# A nanobody against the bacterial ferric uptake regulation protein

Target, the ferric uptake regulation protein: MRTDRWFSDVEEYVKNAGHFRIHDILLLMNQGGLSISRASVYRAIDKLLKSGKIVQVSNGKERYFEYVQEKIHYHFRCKKCGKLLEFFFENIEKAIKESSRKLKIILTDQKLVLEGYCSRCSRVRK

Starting nanobody: QVQLVESGGGLVQAGGSLRLSCAASGFTFSVGLMHWYRQAPGKEREWVAAIFGGPSRTHYADSVKGRFTISRDNAKNTVYLQMNSLKPEDTAVYYCNVLYLSGGKPLSNYWGQGTQVTVSS

The predicted pose of the binder on its target:
């Protein structure tokens, strides 16, 4: 399987670009000794779209893209040592979205904190 | 305002090493595509190296491949150019450059003031 030479460079850039156009990538990555073809940019963008890592946004006249930020992270806190872990389960997110849709409510904030004992602190005396 | 300040230049014997630094401020450092350029007396400015945000992706001019290493420290908002096996032909003023996009605005392009590197034979 061949990997596009420029894919990682394009992905790394767009992760932090906010809203961007393909022209912006072409301009940026053709400065100095950098040289990326239009075809390479389109292949990278197509790959990122197919994998769901970027989405197209519309502002009417121009087509913009944006990188999909990490999904909402949930927290675990150890009650003994205070260790804080972040986690994500796609099934939980799907259930929250489906339930809010069925109830016809608009969620403006989601906070889920699980509490218990981390692996180290779960070795409590017996 | 964006500010780029180069340092670390100086006089060094051929075969020696030198590390340049470029301290950056006034923009979100991680979005910057950072470049080093150089300009020898009487010559056109020449591209040397580029580094993307994190994780680092690096590119080099053929004339410096294997001898120079560009790197960045995002905690210090600083880009480095480690120059090894220096040659008299590397004598130049070295410039730091940043390119970035700022949501819907034209491409931003800023330059530092430069730092002199002199390699004696």
């Amino acid at each position: 399987m061949r990997t596009d030479r420029w894919f990682s460079d394009v992905e790394e850039y767009v992760k932090n670009a906010g809203h961007f156009r393909i022209h912006d990538i072409l301009l940026l990555m053709n400065q100095g000794g950098l040289s990326i073809s239009r075809a390479s940019v389109y292949r990278a963008i197509d790959k990122l779209l197919k994998s769901g890592k970027i989405v197209q946004v519309s502002n009417g006249k121009e087509r913009y893209f944006e990188y999909v930020q990490e999904k909402i992270h949930y927290h675990f806190r150890c009650k003994k040592c205070g260790k804080l872990l972040e986690f994500f389960f796609e099934n939980i997110e799907k259930a929250i979205k489906e339930s809010s849709r069925k109830l016809k409510i608009i969620l403006t904030d989601q906070k889920l904190v699980l509490e218990g004992y981390c692996s180290r602190c779960s070795r409590v005396r017996k | 305002q964006v500010q780029l300040v180069e340092s670390g230049g100086g006089l060094v014997q051929a075969g020696g090493s030198l590390r340049l630094s470029c301290a950056a401020s006034g923009f979100t450092f991680s979005v910057g595509l950072m470049h080093w350029y150089r300009q020898a007396p009487g010559k056109e400015r020449e591209w040397v190296a580029a580094i993307f945000g994190g994780p680092s992706r690096t590119h080099y001019a053929d004339s410096v491949k294997g001898r120079f290493t560009i790197s960045r420290d995002n905690a210090k908002n600083t880009v480095y150019l480690q120059m090894n096996s220096l040659k008299p032909e590397d004598t130049a003023v070295y410039y730091c450059n940043v390119l970035y996009l700022s949501g819907g605005k034209p491409l931003s392009n800023y330059w530092g003031q430069g730092t002199q590197v002199t390699v004696s034979s």

The site spans helical target residues from Trp6 to Ala17 and from Asp24 to Met29, along with nearby loops, one carrying Gln31 to Leu34. At the start, the binder's Leu33, His35, Ala50, Phe52 and His59 surround target Leu34, its Arg57 forms a salt bridge with target Asp9, and its CDR3 leucines cover target Tyr13, Leu27 and Leu28. Numbering is sequential along each chain and follows no antibody scheme.

All structures and binding outcomes here are computed, and none has been checked by experiment. Each round makes its swaps on the current lead, the best design so far, and is compared with it.

## The Leu34 patch and the CDR3 side

Q: Round 1 makes L33R in CDR1 and G103F in CDR3. What happens to predicted binding?

A: It is greatly reduced, and the variant has no reliable pose. Binder Leu33 rests against target Leu28 and Leu34, while binder Gly103 only grazes target His19. A charge among those leucines is plausibly costly, though either swap could be responsible.

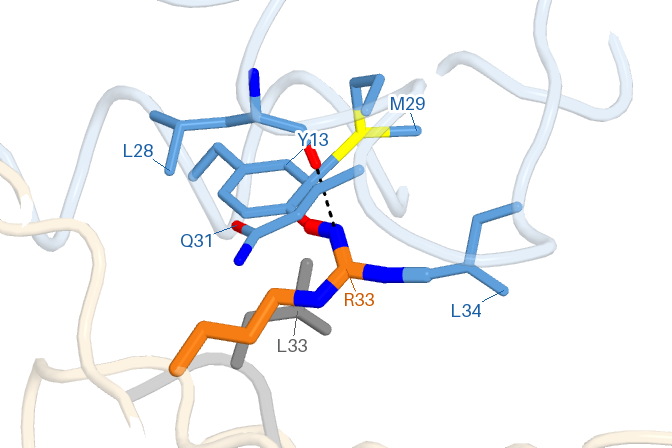
L33R, with the old side chain gray, the new one orange, and target residues including Leu28 and Leu34 blue. Dashes in these pictures mark polar contacts in a single prediction; the description keeps to bonds found in a majority of the models.

Q: Round 2 pairs A50Y in CDR2 with L107F in CDR3. How do the aromatic rings fare?

A: They are predicted to be severely damaging, leaving the binder's placement uncertain. In the current lead, Ala50 meets target Leu34, and Leu107 meets target Leu27 and Leu28. Rings can suit such nonpolar surfaces, so a lack of room is one possible cause.

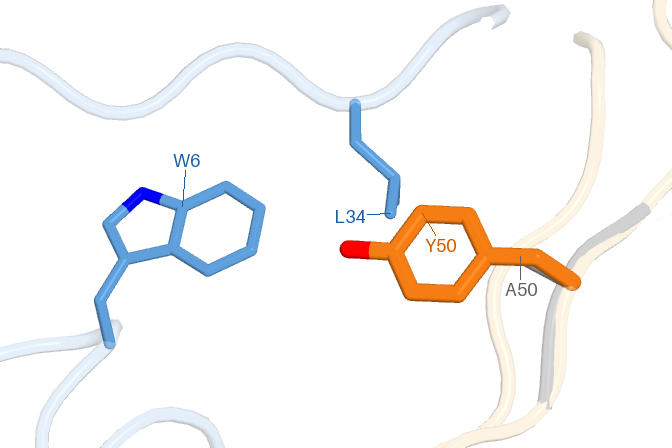
A50Y near target Trp6 and Leu34, with the variant laid onto the earlier pose.

Q: Round 3 tries G104E alone in CDR3. What is its effect?

A: Predicted binding is reduced. The glycine brushes target Tyr64, and the glutamate finds no steady partner. Binder Tyr37 moves its hydrogen bond from the target's Gly32 backbone to Gln31, which binder Asn97 also bonds, and binder Leu107 leaves target Leu28. These mixed changes offer no clear explanation. The starting design remains the current lead.

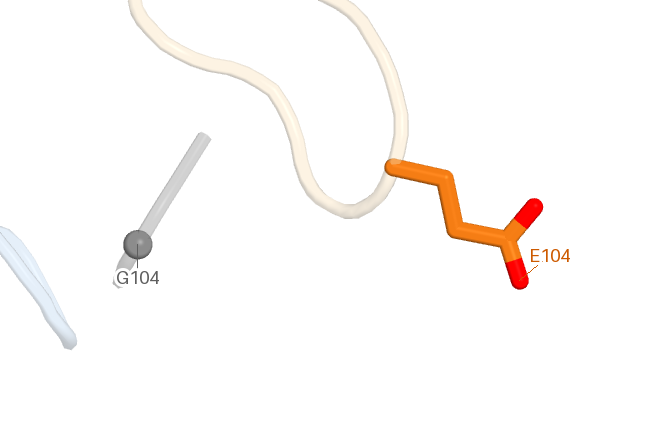
G104E, with the old binder laid onto the new pose.

Q: Round 4 combines G53P in CDR2 with L101R in CDR3. How does it compare?

A: The pair is predicted to be advantageous, and both swaps carry forward. Pro53 lies against target Tyr13 and Asn16, where glycine has no stable contact. Position 101 gives up its packing and backbone hydrogen bond with target Tyr13 for a salt bridge to target Asp24, and touches target Arg21 despite their like charges. Binder His35, Tyr37 and Asn97 gain hydrogen bonds to target Gln31. The added packing and the charge pairing may both help, but neither swap is tested alone.

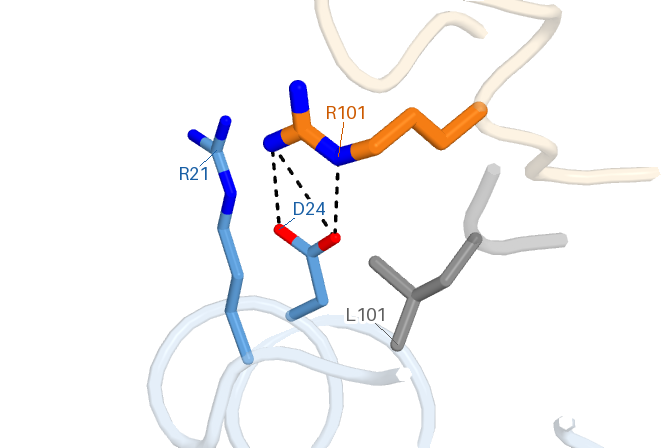
L101R beside target Arg21 and Asp24, with the old binder laid onto the new pose.

## Gln31 and the helix bearing Asp9 and Glu12

Q: Round 5 introduces serines through H35S and P53S. What follows?

A: Predicted binding is sharply reduced, and no dependable complex emerges. Binder His35 hydrogen-bonds to target Gln31 and touches target Leu34. Serine is probably too short to do both, and at position 53 it lacks the rigid ring that meets target Tyr13.

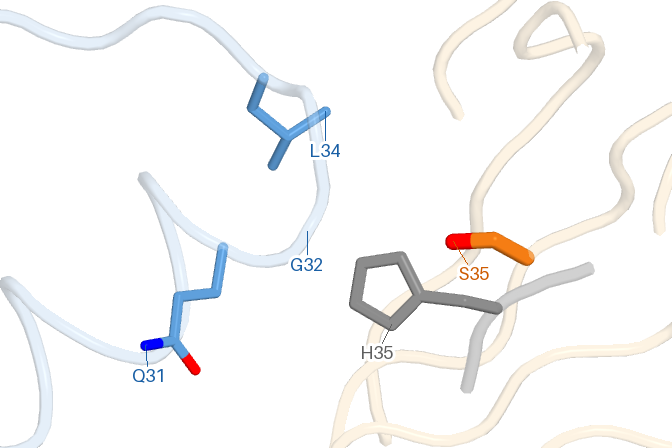
H35S beside target Gln31, Gly32 and Leu34.

Q: What do G54Q, H59Y and L107A do together in round 6?

A: They are predicted to be very damaging, with no trustworthy pose to inspect. In the current lead, Gly54 skims target Glu12, His59 bonds to target Asp9 beside Trp6 and Leu34, and Leu107 covers target Asp24 and Leu27. Crowding in CDR2 and lost packing in CDR3 are both possible causes.

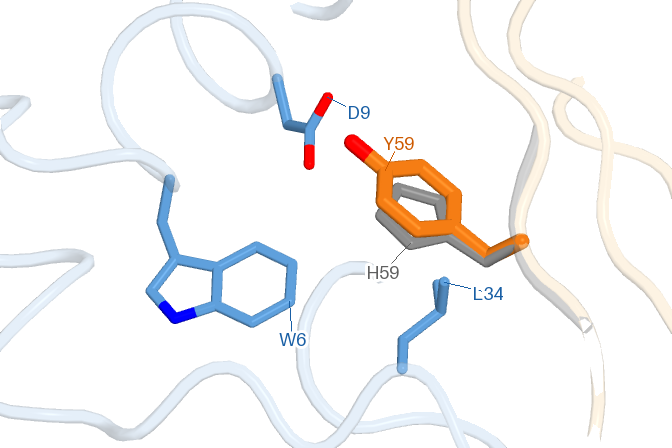
H59Y near target Trp6, Asp9 and Leu34, with the variant laid onto the earlier pose.

Q: Round 7 changes the same positions with G54R, H59N and L107M. How does this set fare?

A: Predicted binding is greatly reduced. Arg54 finds no lasting contact, and Asn59 keeps target Leu34 but loses Trp6 and the Asp9 hydrogen bond. Binder Pro53 also leaves target Tyr13, and binder Arg57 nears the like charge of target Arg5. Met107 adds contact with target Leu28, apparently too little to compensate.

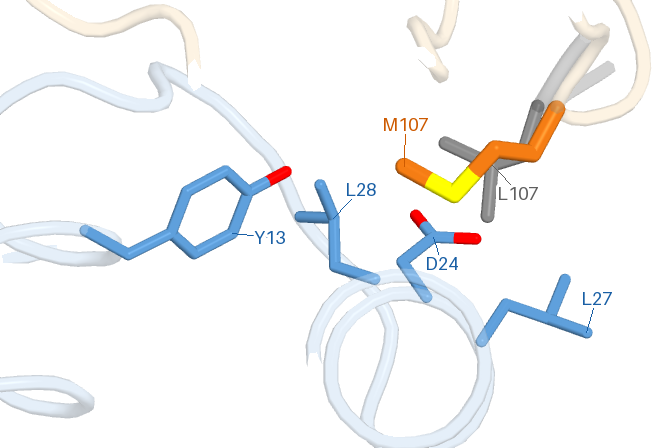
L107M among target Tyr13, Asp24, Leu27 and Leu28, with the old binder laid onto the new pose.

Q: Round 8 makes V31I, P55I and R101L, one in each CDR. What is the result?

A: The set is predicted to be damaging. Ile31 only grazes target Asn16, which valine packs against, and Ile55 loses proline's contact with target Glu12. Leu101 touches target Ala17, Asp24 and Leu28 but cannot form the salt bridge, while binder His35 and Tyr37 lose their bonds to target Gln31. The new packing seems not to repay these losses.

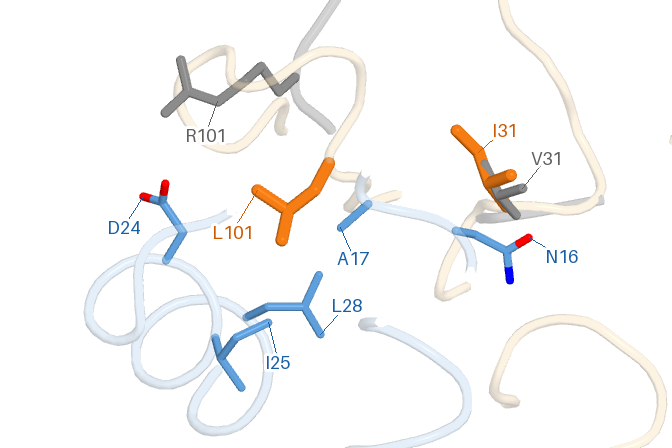
R101L and V31I near target Asn16, Ala17, Asp24 and Leu28, with the old binder laid onto the new pose.

Q: Round 9 relocates a positive charge in CDR2 through G54R and R57T. How does predicted binding respond?

A: It is strongly reduced. Arg54 now reaches target Glu12, but Thr57 scarcely meets target Asp9, whereas Arg57 lies along target Ser8, Asp9 and Glu12 and pairs with the Asp9 charge. This acidic face appears to favor a long, positive side chain specifically at position 57.

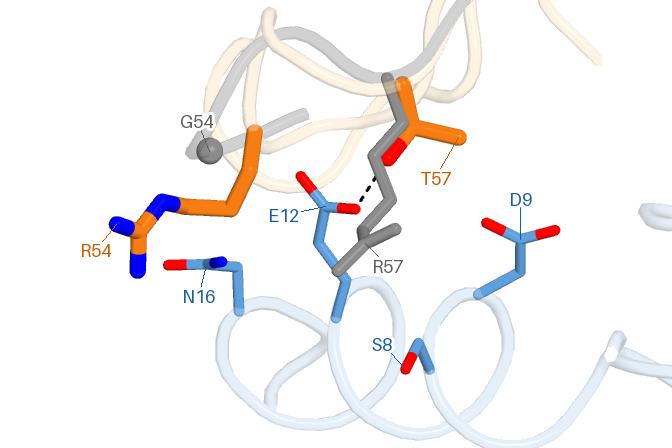
R57T and G54R beside target Ser8, Asp9, Glu12 and Asn16.

Q: Round 10 tests P55G by itself. What does removing this CDR2 ring do?

A: Predicted binding is improved, and Gly55 joins the current lead. Proline's packing against target Glu12 gives way to a backbone hydrogen bond, and the backbone of binder Ser56 bonds to Glu12 too. Binder Val31 gains target Ala17, and binder Phe52 gains Glu12. Unlike proline, glycine has a backbone NH and bends freely, which probably lets the loop settle around the carboxylate.

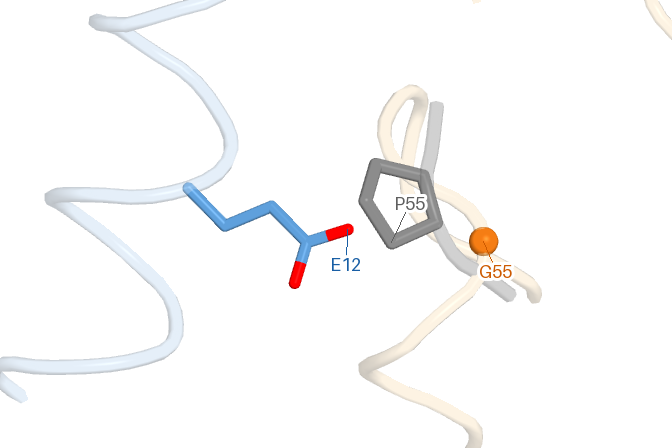
P55G beside target Glu12.

Q: Round 11 adds charges with H35D, P53K and G55R. How do they fare?

A: Together they are predicted to be severely damaging, and the binder cannot be placed with confidence. The swaps replace the histidine at target Gln31, the proline at target Tyr13 and the glycine at target Glu12. Burying an acid near target Leu34 or reshaping CDR2 could each contribute.

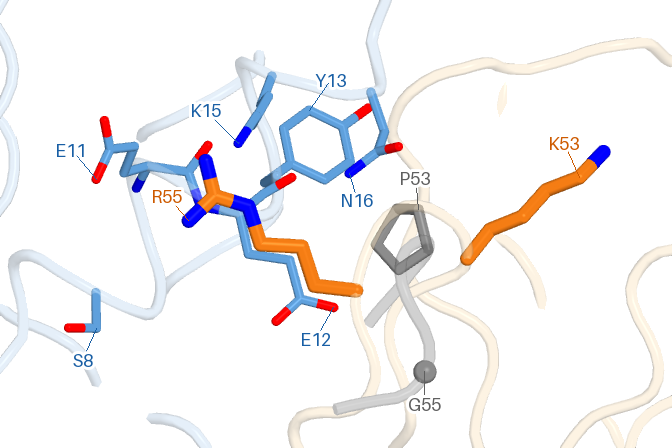
P53K and G55R near target Glu12, Tyr13, Lys15 and Asn16, with the variant laid onto the earlier pose.

## The nonpolar surface from Tyr13 to Leu27 and Leu34

Q: What comes of P53R with L107I in round 12?

A: Predicted binding is much reduced. Arg53 hydrogen-bonds to target Asn16 but lacks proline's contact with Tyr13, and Ile107 keeps target Leu27 while losing Asp24. Binder Leu33 shifts from target Tyr13 to Leu28, binder Phe52 leaves target Leu34, and binder His35 loses its bond to target Gln31. The new hydrogen bond seems a poor trade for this wider disturbance.

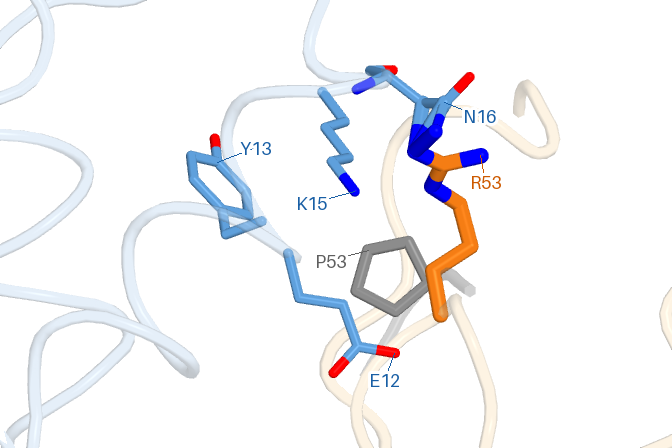
P53R beside target Glu12, Tyr13, Lys15 and Asn16.

Q: Round 13 brings smaller side chains with L33A, S56G and L107V. What is the outcome?

A: The combination is predicted to be highly damaging. Ala33 no longer reaches target Leu34, and both Val107 and binder Leu99 lose target Leu27. Gly56 retains the backbone bond to target Glu12 but lacks serine's side-chain bond. Thinner coverage of the target's leucines is a likely contributor.

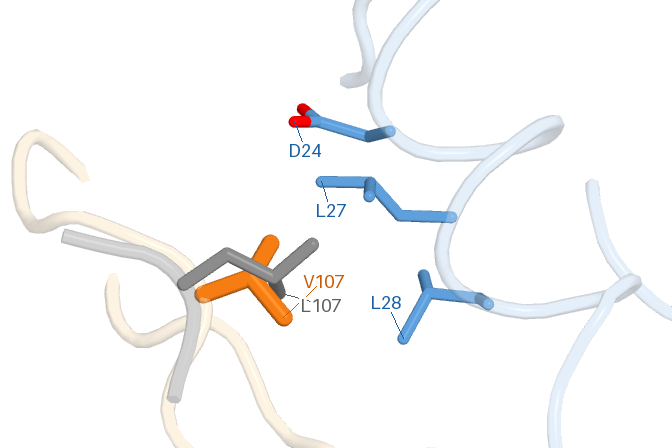
L107V beside target Asp24, Leu27 and Leu28.

Q: Round 14 makes L33R, F52I and R101S. Where does that leave predicted binding?

A: It is drastically reduced, with no convincing pose. In the current lead, Phe52 spans target Asp9, Glu12, Tyr13, Met29 and Leu34, a reach isoleucine is unlikely to match. Ser101 cannot form a salt bridge to target Asp24, and Arg33 puts charge in a nonpolar spot. Their separate effects are unknown.

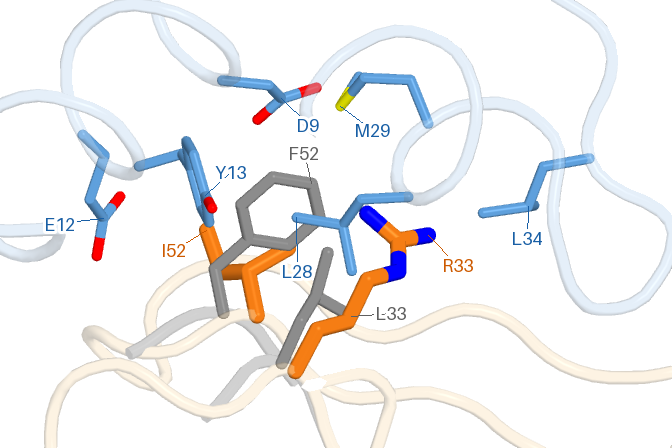
F52I and L33R among target residues including Tyr13, Met29 and Leu34.

## The polar borders of the site

Q: Round 15 tries V31R, S56Y and N109S. How does the design fare?

A: These swaps are predicted to be advantageous, and all enter the current lead. Arg31 touches target Ala17 just as valine does. Tyr56 keeps the backbone bond to target Glu12 and replaces serine's side-chain bond with packing, while Ser109 gives up asparagine's bond to target Gln31. The tyrosine may help, but the contacts do not clearly explain the gain.

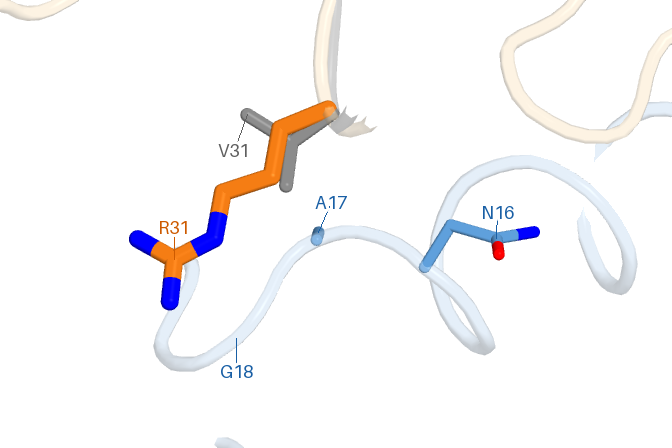
V31R beside target Asn16, Ala17 and Gly18.

Q: Round 16 introduces isoleucines through G55I and L107I. What happens?

A: Predicted binding is greatly reduced, and the pose becomes uncertain. Isoleucine branches close to the backbone, which could hinder the turn that binder Gly55 makes at target Glu12, or alter how position 107 fits target Asp24 and Leu27.

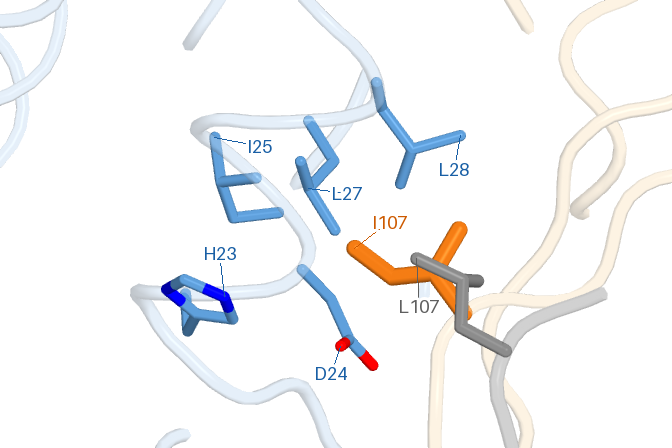
L107I near target Asp24, Leu27 and Leu28, with the variant laid onto the earlier pose.

Q: Round 17 makes the single CDR3 swap L99Y. What is its effect?

A: It is predicted to be tolerated, with binding essentially unchanged, and the current lead keeps Leu99. Tyrosine retains target Leu28 and Gln31, loses Leu27, and hydrogen-bonds to Gln31. Binder His35, Tyr37 and Asn97 lose their own bonds to that glutamine, with Tyr37 turning to the target's Gly32 backbone. Gains and losses seem to cancel.

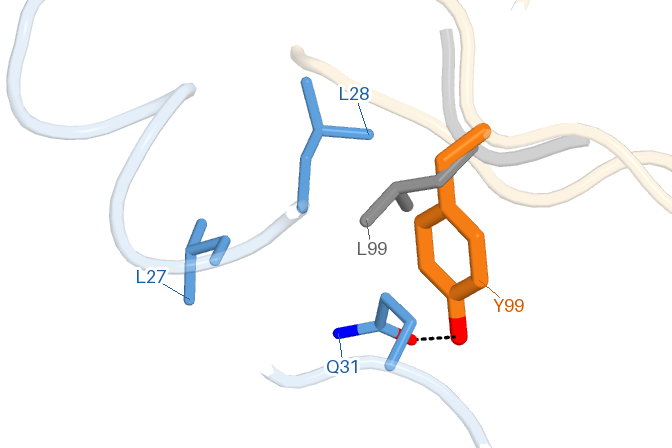
L99Y beside target Leu27, Leu28 and Gln31.

Q: Round 18 combines R31I, Y56R and H59R. How does it compare?

A: The set is predicted to be strongly damaging. Ile31 adds contact with target Asn16, and Arg59 forms a salt bridge to target Asp9 but loses Trp6. Arg56 gives up tyrosine's packing and sits near the like charge of target Lys15. Binder Leu33 and Phe52 both leave target Tyr13, and Phe52 also leaves target Leu34. An extra salt bridge apparently cannot offset these costs.

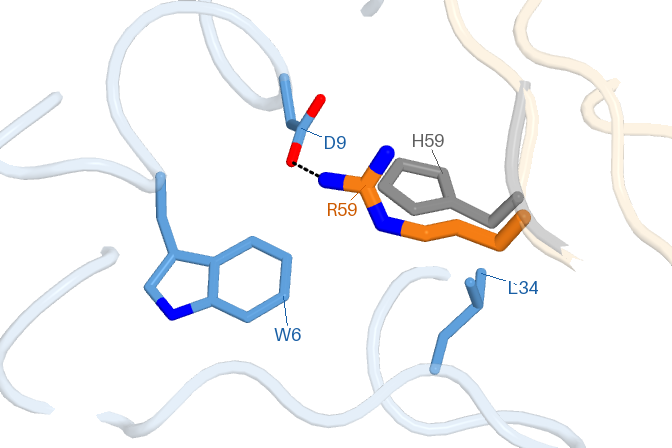
H59R beside target Trp6, Asp9 and Leu34.

## The whole interface

The best design is the one from round 15, carrying V31R, G53P, P55G, S56Y, L101R and N109S. Its modelled interface is confident, and its predicted binding is greatly improved over the start.

Final nanobody: QVQLVESGGGLVQAGGSLRLSCAASGFTFSRGLMHWYRQAPGKEREWVAAIFPGGYRTHYADSVKGRFTISRDNAKNTVYLQMNSLKPEDTAVYYCNVLYRSGGKPLSSYWGQGTQVTVSS

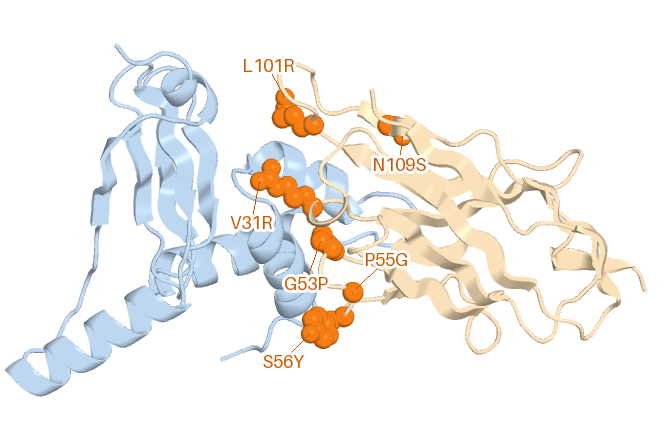
The final complex, with the target pale blue, the binder pale orange and side chains that differ from the start as orange spheres.

The predictions favor a closely fitted nonpolar center. Binder Leu33, Ala50, Phe52 and Pro53 cover target Tyr13 and Leu34, while binder Leu99 and Leu107 cover the helix bearing target Leu27. Tyrosine is tolerated at 99.

Around that center, they favor well-placed polar partners: Arg57 and His59 for target Asp9, Arg101 for target Asp24, and His35, Tyr37 and Asn97 for target Gln31. Target Glu12 is held by the CDR2 backbone from 54 to 57, where glycine at 55 is the only gain traced to a single swap.

Most other swaps come in groups, so the cautions are inferences. The predictions disfavor charge at binder positions 33, 35 and 53, bulk at 50, 54 and 55, shorter side chains at 33, 52 and 57, and replacing His59 or Leu107. They also disfavor new polar contacts that cost packing against target Tyr13 and Leu34.